The target is a protein from Desulfurobacteriaceae annotated as containing a DNA polymerase beta domain, and the sequence used here may be just one domain of it.

Target sequence: MKGADVVRLLREKKDYLRREFGVKELLLFGSFARGDEGEESDVDLVVEFFPEYETFRNYMALKGYLEELLGRPLDLLVKGGIKRHFLTEIEKEALNV

The starting design is a 90-residue minibinder: MFEKIIEILKELFELYENPEYFEEVKRKFRANKKDLKEFGEENGLEELFREFFEELEKLIEKESLNEKEASQKQMIIELFERDIEEAMSQ

Folding the sequences together gives this model.
């Protein structure tokens, strides 16, 4: 699975993710965004939820759904919990989904 | 009990930024794990607490956290606090 495949799958589910999990924005970063992923690379995502959906229960539900969809382990970060300097680095390479 | 749980969680979060305290953080977490579990069971939050502890344990057993892992730990604690606050406001 390549970064382009990840982006395509996530875009196909965009309306579902918004309705069911309150996903306002979703960014792909890391090796899959750079195109240098290996066999064991995790998929790295940053999510922004609508405020009412920003809970641990919803975060875990989204993580589980996406891991099943992608068939790979997922590192899922919530935008509001990322320190500014790290978010800046992520945004330099991120692909908007 | 809510305040005790939140204090423990905030302490765990703050101490990750001080690696010389990692062993103390681990000891405090283990010492309070049973009380935290019982709180969850008594308040109908058992599954939420189980999932939270599984995720948190993956991070607190490490000797150090990179920036991604540090962000995950902080986020997990903050989100969990919101769920608890919502549940206790019922």

The site spans helices, strands and loops of the target. One helix presents Phe56, Arg57, Tyr59, Met60 and Lys63, preceded by Glu54 and Thr55 in a loop. The strands contribute the acids Asp44 and Asp75, along with Leu76, Leu77 and Val78. Loop residues Phe29, Gly81, Ile82 and Lys83, and the helical His85 and Phe86, complete the surface, which the binder meets with its third and fourth helices.

All structures here are predictions, and every outcome is computed from their interfaces rather than measured. Each step is compared with the working design, meaning the best one so far.

Step 1 makes Q72H, L79H and D83W in the binder's fourth helix. Gln72 rests on the target's Leu77, and Leu79 on its Glu54, Thr55, Phe56 and Tyr59. Asp83 lies against target Thr55 and Phe56 and hydrogen-bonds to the backbone of Phe56 and Arg57. The modelled interface deteriorates sharply, and the binder can no longer be placed reliably. A polar ring replacing leucine and a bulky indole replacing a small hydrogen-bond acceptor are both plausible causes, but the substitutions cannot be separated.

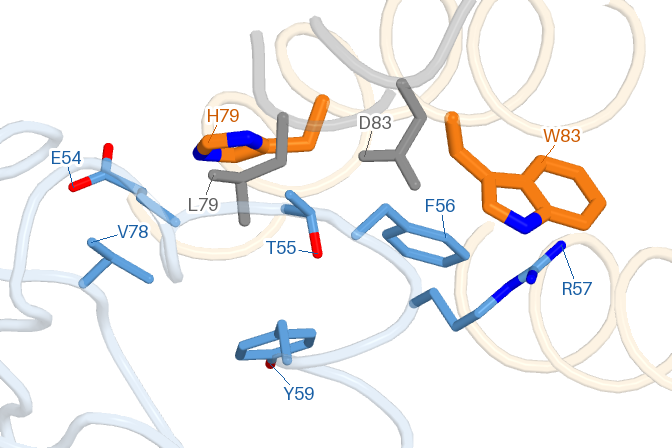
D83W and L79H, with old side chains in gray, new ones in orange, and target residues including Thr55, Phe56, Arg57 and Tyr59 in blue. Dashes in these pictures mark polar contacts in a single prediction; the text counts only contacts that most of the models share.

Step 2 is F52M, in the third helix, where the binder's Phe52 leans on the target's Phe56. This one substitution makes the modelled interface deteriorate severely. No dependable binding geometry emerges, so I can only infer that a flexible methionine fails to reproduce the shape and support of the ring.

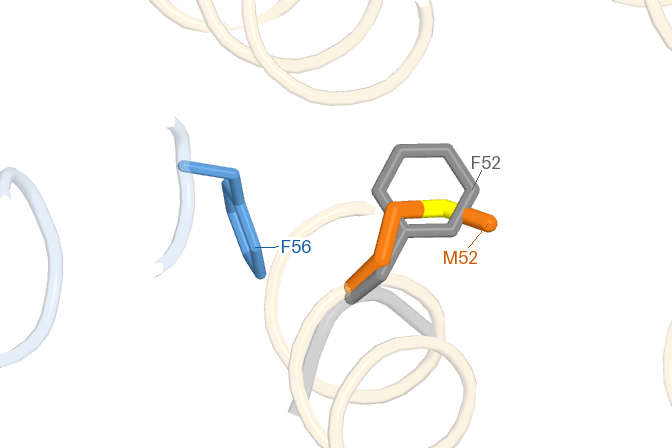
F52M beside target Phe56.

Step 3, L79P, replaces the binder leucine that sits among the target's Glu54, Thr55, Phe56 and Tyr59. The result is a large deterioration of the modelled interface, with the binder's position left uncertain. Proline has no backbone NH to donate, so it probably distorts the fourth helix as well as giving up the leucine's packing.

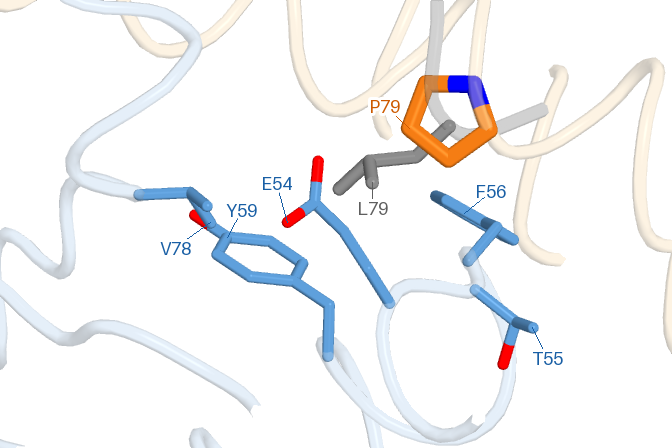
L79P with target Glu54, Thr55, Phe56, Tyr59 and Val78.

Step 4 combines Q74V, L79S and E86G. The binder's Gln74 has no consistent partner, Glu86 only grazes target Thr55, and Leu79 occupies its place by target Phe56 and Tyr59. The modelled interface deteriorates, and the complex is too uncertain for new contacts to be read. I suspect the small, polar serine, since every replacement of Leu79 has fared poorly, though it is not tested alone.

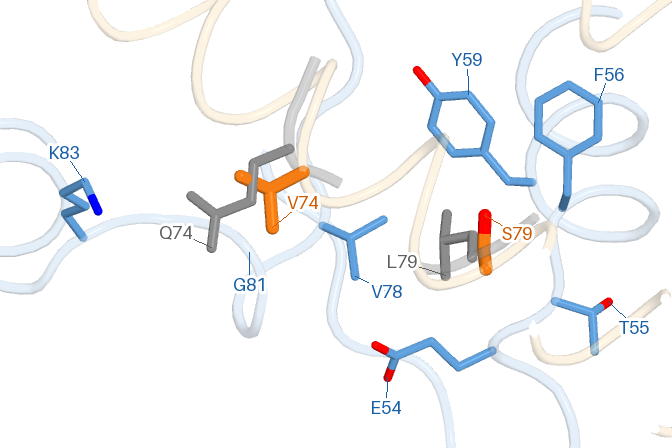
L79S and Q74V, with target residues including Phe56, Tyr59, Gly81 and Lys83.

Step 5 brings S71Q, E78Q and D83Q. The binder's Ser71 just brushes target Gly81, Ile82 and Phe86, Glu78 makes no lasting contact, and Asp83 holds the target backbone at Phe56 and Arg57. On balance the modelled interface is about unchanged, so the starting design stays. Gln71 lies along target Ile82, Lys83 and Phe86 and hydrogen-bonds to the Lys83 backbone. Gln83 keeps the backbone bonds but loses the packing against target Thr55 and Phe56, while Gln78 skims target Gly81. A gain in one place may be cancelling a loss in another.

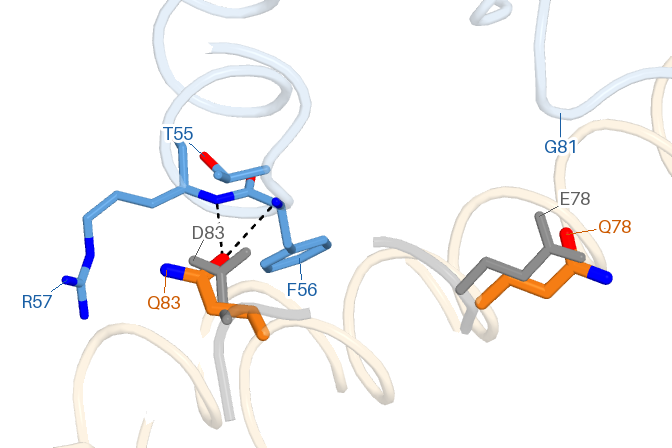
D83Q and E78Q with target Thr55, Phe56, Arg57 and Gly81.

Step 6 takes S71Q alone, replacing the serine that scarcely reaches target Gly81, Ile82 and Phe86. The modelled interface improves, and this becomes the working design. Gln71 again meets target Ile82, Lys83 and Phe86 and bonds to the Lys83 backbone. Glutamine appears long enough to cross the gap and put its amide on the target's main chain. Elsewhere, binder Lys68 picks up target Phe29 and binder Met75 picks up target Gly81, while binder Arg82 loses its packing against target Glu54. The comparison suggests that E78Q, D83Q or both masked the benefit in step 5.

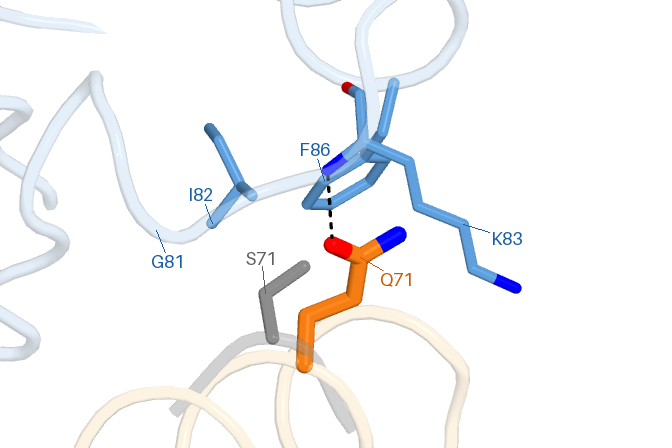
S71Q with target Gly81, Ile82, Lys83 and Phe86.

Step 7, I76V, trims one carbon from a binder side chain that touches target Phe56. The modelled interface holds roughly level, and the substitution is not kept. Val76 contacts both Phe56 and Tyr59 of the target, although binder Met75 lets go of target Gly81. Either branched hydrophobic residue seems to fit here.

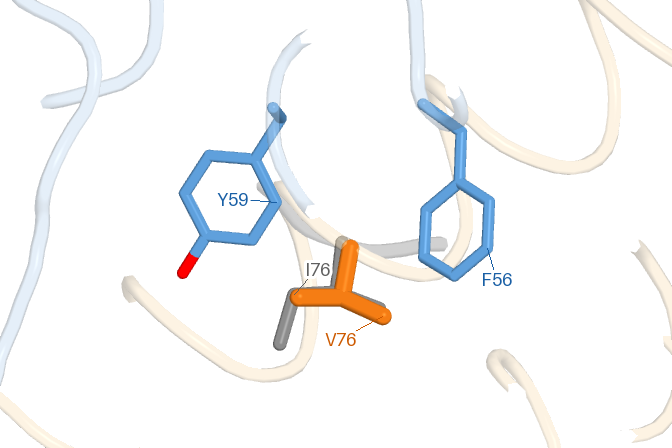
I76V with target Phe56 and Tyr59.

Step 8 makes E14D, Y21D and E51M. Neither Glu14, in the binder's first helix, nor Tyr21, in a loop, has a regular target partner, while Glu51 in the third helix lies against target Phe56. The modelled interface improves greatly, and all three join Gln71 in the working design. Met51 covers target Met60 as well as Phe56, whereas the new aspartates stay out of the interface. Binder Ile76 gives up target Phe56, and binder Leu79 gives up target Thr55. Exchanging a charge for a pliable nonpolar chain beside a hydrophobic patch is the likeliest explanation, though the other substitutions could act indirectly.

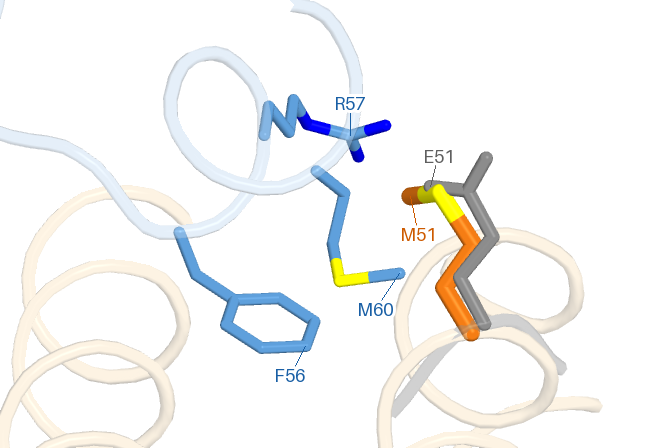
E51M with target Phe56, Arg57 and Met60.

Step 9 tries L48F, M75I and D83Q. The binder's Leu48 touches target Phe56 and Arg57, Met75 spreads over target Tyr59, Leu77, Val78 and Gly81, and Asp83 makes its backbone bonds. A steep deterioration of the modelled interface follows. Phe48 keeps the leucine's partners, but Ile75 no longer reaches target Tyr59, and Gln83 loses the hydrogen bonds and makes only glancing contact. Either loss could matter, and a new bond from binder Gln72 to the backbone of target Leu76 apparently does not compensate.

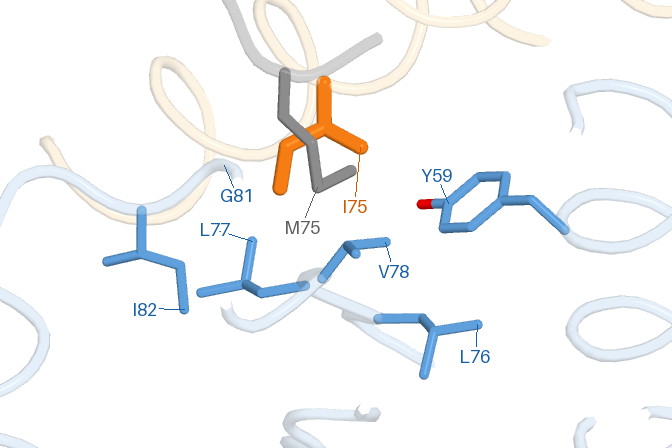
M75I with target residues including Tyr59, Leu77, Val78 and Gly81.

Step 10 consists of F52I, E78Q and D83N. Binder Phe52 and Asp83 both engage target Phe56, the aspartate also reaching Thr55 and Arg57, while binder Glu78 has no stable contact. Here the modelled interface deteriorates badly. Ile52 still touches target Phe56 and Gln78 brushes target Gly81, but Asn83 retains only its contacts with Phe56. The cost may come from losing the aromatic ring, from neutralizing the aspartate, or from both.

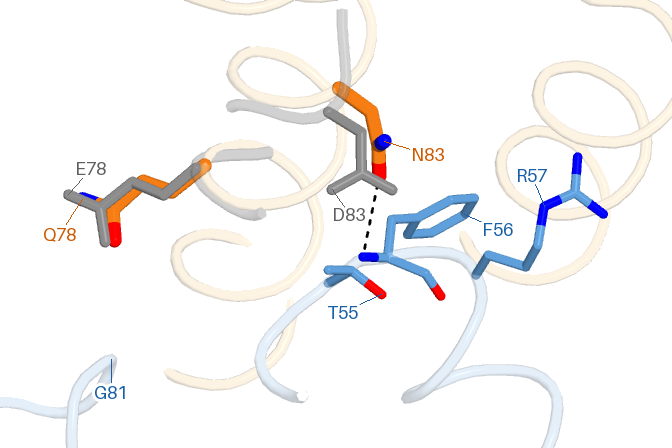
D83N and E78Q with target Thr55, Phe56, Arg57 and Gly81.

Step 11 introduces K58R, R82H and D83E. Binder Lys58 sits near the similarly charged target Lys63, Arg82 forms a salt bridge with target Glu54, and Asp83 nestles against target Thr55 and Phe56. The modelled interface deteriorates by a wide margin. Arg58 leaves the like charges close together, and His82 loses the salt bridge. Glu83 keeps the backbone bonds and pairs with target Arg57, but its packing moves away from Thr55 and Phe56. That shift and the missing bridge are both reasonable suspects.

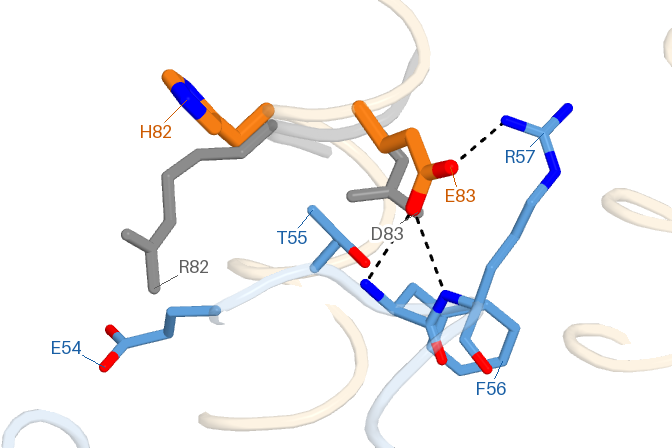
D83E and R82H with target Glu54, Thr55, Phe56 and Arg57.

Step 12 isolates D83Q, at the aspartate that touches target Thr55 and Phe56 while bonding to the neighbouring backbone. The modelled interface deteriorates. Gln83 preserves the hydrogen bonds and the contact with target Phe56, but not that with Thr55. A short, charged carboxylate probably suits the backbone NH groups at the start of this target helix better than a longer, neutral amide, which also fits step 5.

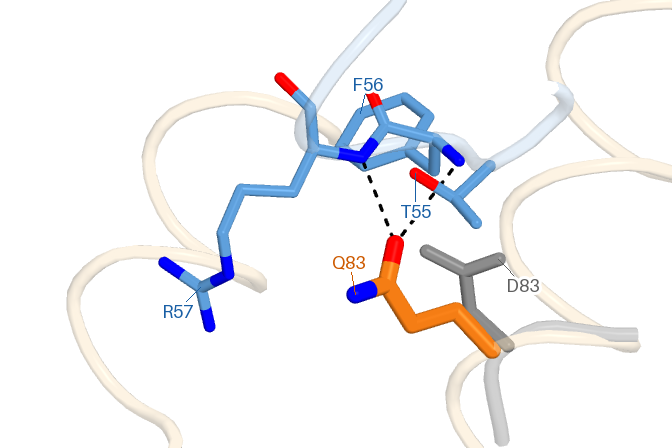
D83Q with target Thr55, Phe56 and Arg57.

Step 13 applies M51E, E57D and I76V. Binder Met51 covers target Phe56 and Met60, binder Glu57 has no persistent contact, and Ile76 now rests on target Tyr59. Together they make the modelled interface deteriorate heavily. Glu51 keeps target Phe56 but loses Met60, Asp57 stays uninvolved, and Val76 touches target Phe56 and Tyr59. Because I76V was neutral earlier, this strengthens the case for Met51 without proving it.

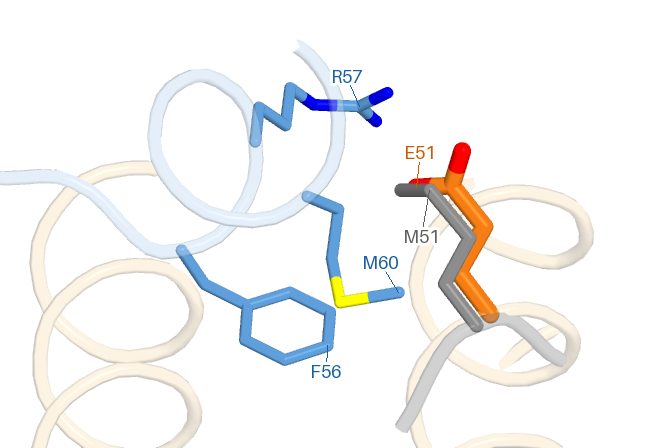
M51E with target Phe56, Arg57 and Met60.

Step 14 makes L48W, K68R and Q71L. Binder Leu48 lies on target Phe56 and Arg57. Lys68 forms salt bridges with target Asp44 and Asp75 beside Phe29 and Phe86, and Gln71 holds the target loop at Lys83. The deterioration of the modelled interface is large. Arg68 preserves the salt bridges, but Trp48 loses target Arg57, and Leu71 keeps only target Phe86. A leucine side chain cannot make glutamine's hydrogen bond, which may account for part of the decline.

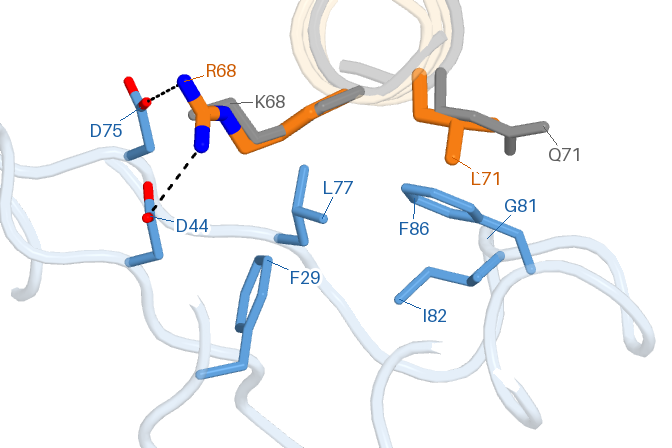
K68R and Q71L with target residues including Phe29, Asp44, Asp75 and Phe86.

Step 15 combines M51Y, Q71T and F80Y. Binder Met51 contacts target Phe56 and Met60, Phe80 also meets Phe56, and Gln71 reaches target Ile82, Lys83 and Phe86. The modelled interface deteriorates drastically, leaving no trustworthy arrangement to inspect. The tyrosines might crowd target Phe56, and threonine may be too short for the loop, but there are no contacts to decide between these ideas.

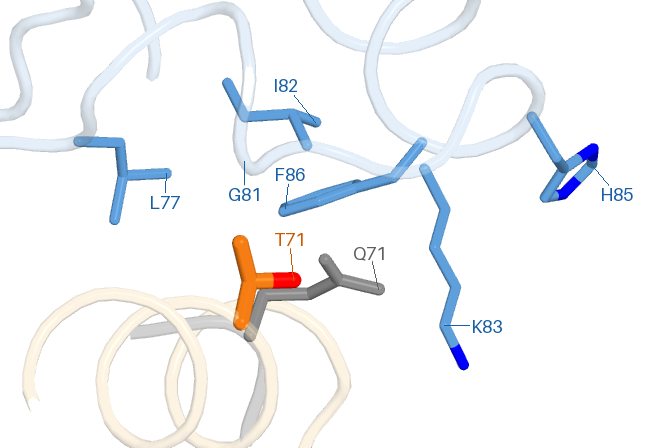
Q71T with target residues including Gly81, Ile82, Lys83 and Phe86.

Step 16 is E47D, at a glutamate in the binder's third helix with no regular hold on the target. The modelled interface deteriorates. Asp47 makes only marginal contact with target Arg57, which does not explain the result. Aspartate's weaker preference for helices is one possibility.

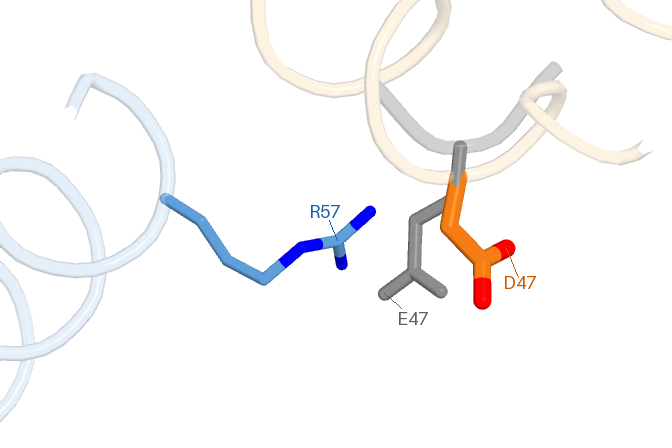
E47D beside target Arg57.

Step 17 tests D83E alone, lengthening the binder acid that lies on target Thr55 and Phe56 and bonds to the backbone of Phe56 and Arg57. With this change the modelled interface deteriorates. Glu83 keeps those bonds, touches target Phe56 and Arg57, and adds a salt bridge to Arg57, yet it loses Thr55. Charge alone thus seems insufficient, and aspartate's shorter reach probably matters too.

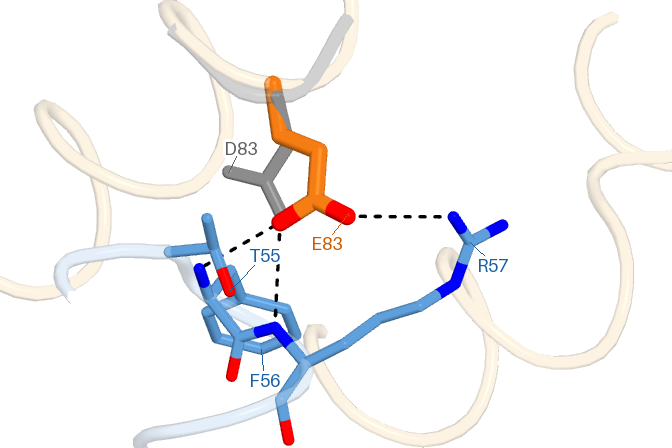
D83E with target Thr55, Phe56 and Arg57.

The best design overall is the one from step 8, carrying E14D, Y21D, E51M and S71Q. Its interface is predicted with confidence and is greatly improved over the start.

Final sequence: MFEKIIEILKELFDLYENPEDFEEVKRKFRANKKDLKEFGEENGLEELFRMFFEELEKLIEKESLNEKEAQQKQMIIELFERDIEEAMSQ

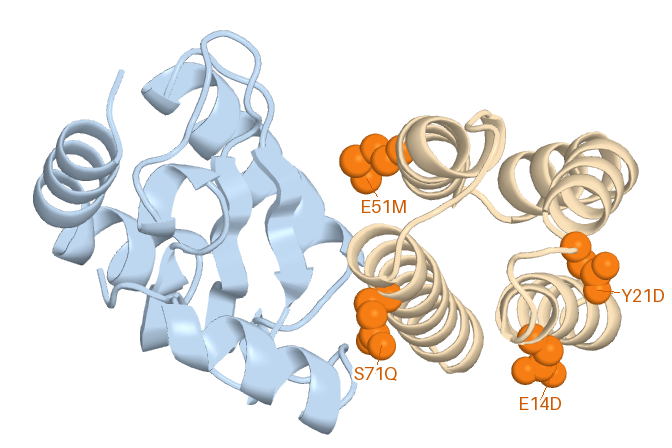
The whole final complex, with the target in pale blue, the binder in pale orange, and side chains that differ from the start as orange spheres.

The predictions favor a binder that surrounds the target's Phe56 with nonpolar side chains, here Leu48, Met51, Phe52, Leu79 and Phe80. Position 52 prefers phenylalanine to methionine, and position 51 seems to benefit from a flexible hydrophobic chain reaching target Met60. Binder Met75 and Ile76 extend this surface over target Tyr59, with valine tolerated at 76.

Around that core, the predictions favor polar side chains of just the length to meet the target's backbone: glutamine at 71 for target Lys83, and aspartate at 83 for target Phe56 and Arg57. Single substitutions support both choices. The best design also keeps salt bridges from binder Lys68 to target Asp44 and Asp75, from Arg82 to target Glu54, and from Glu55 to target Lys63, though none is tested separately.

The models argue against proline at binder position 79, against aspartate at 47, and against a longer residue at 83, even one that adds a salt bridge. On the weaker evidence of combined substitutions, they also disfavor polar residues at 79, short or nonpolar ones at 71, and bulkier aromatics around the target's Phe56.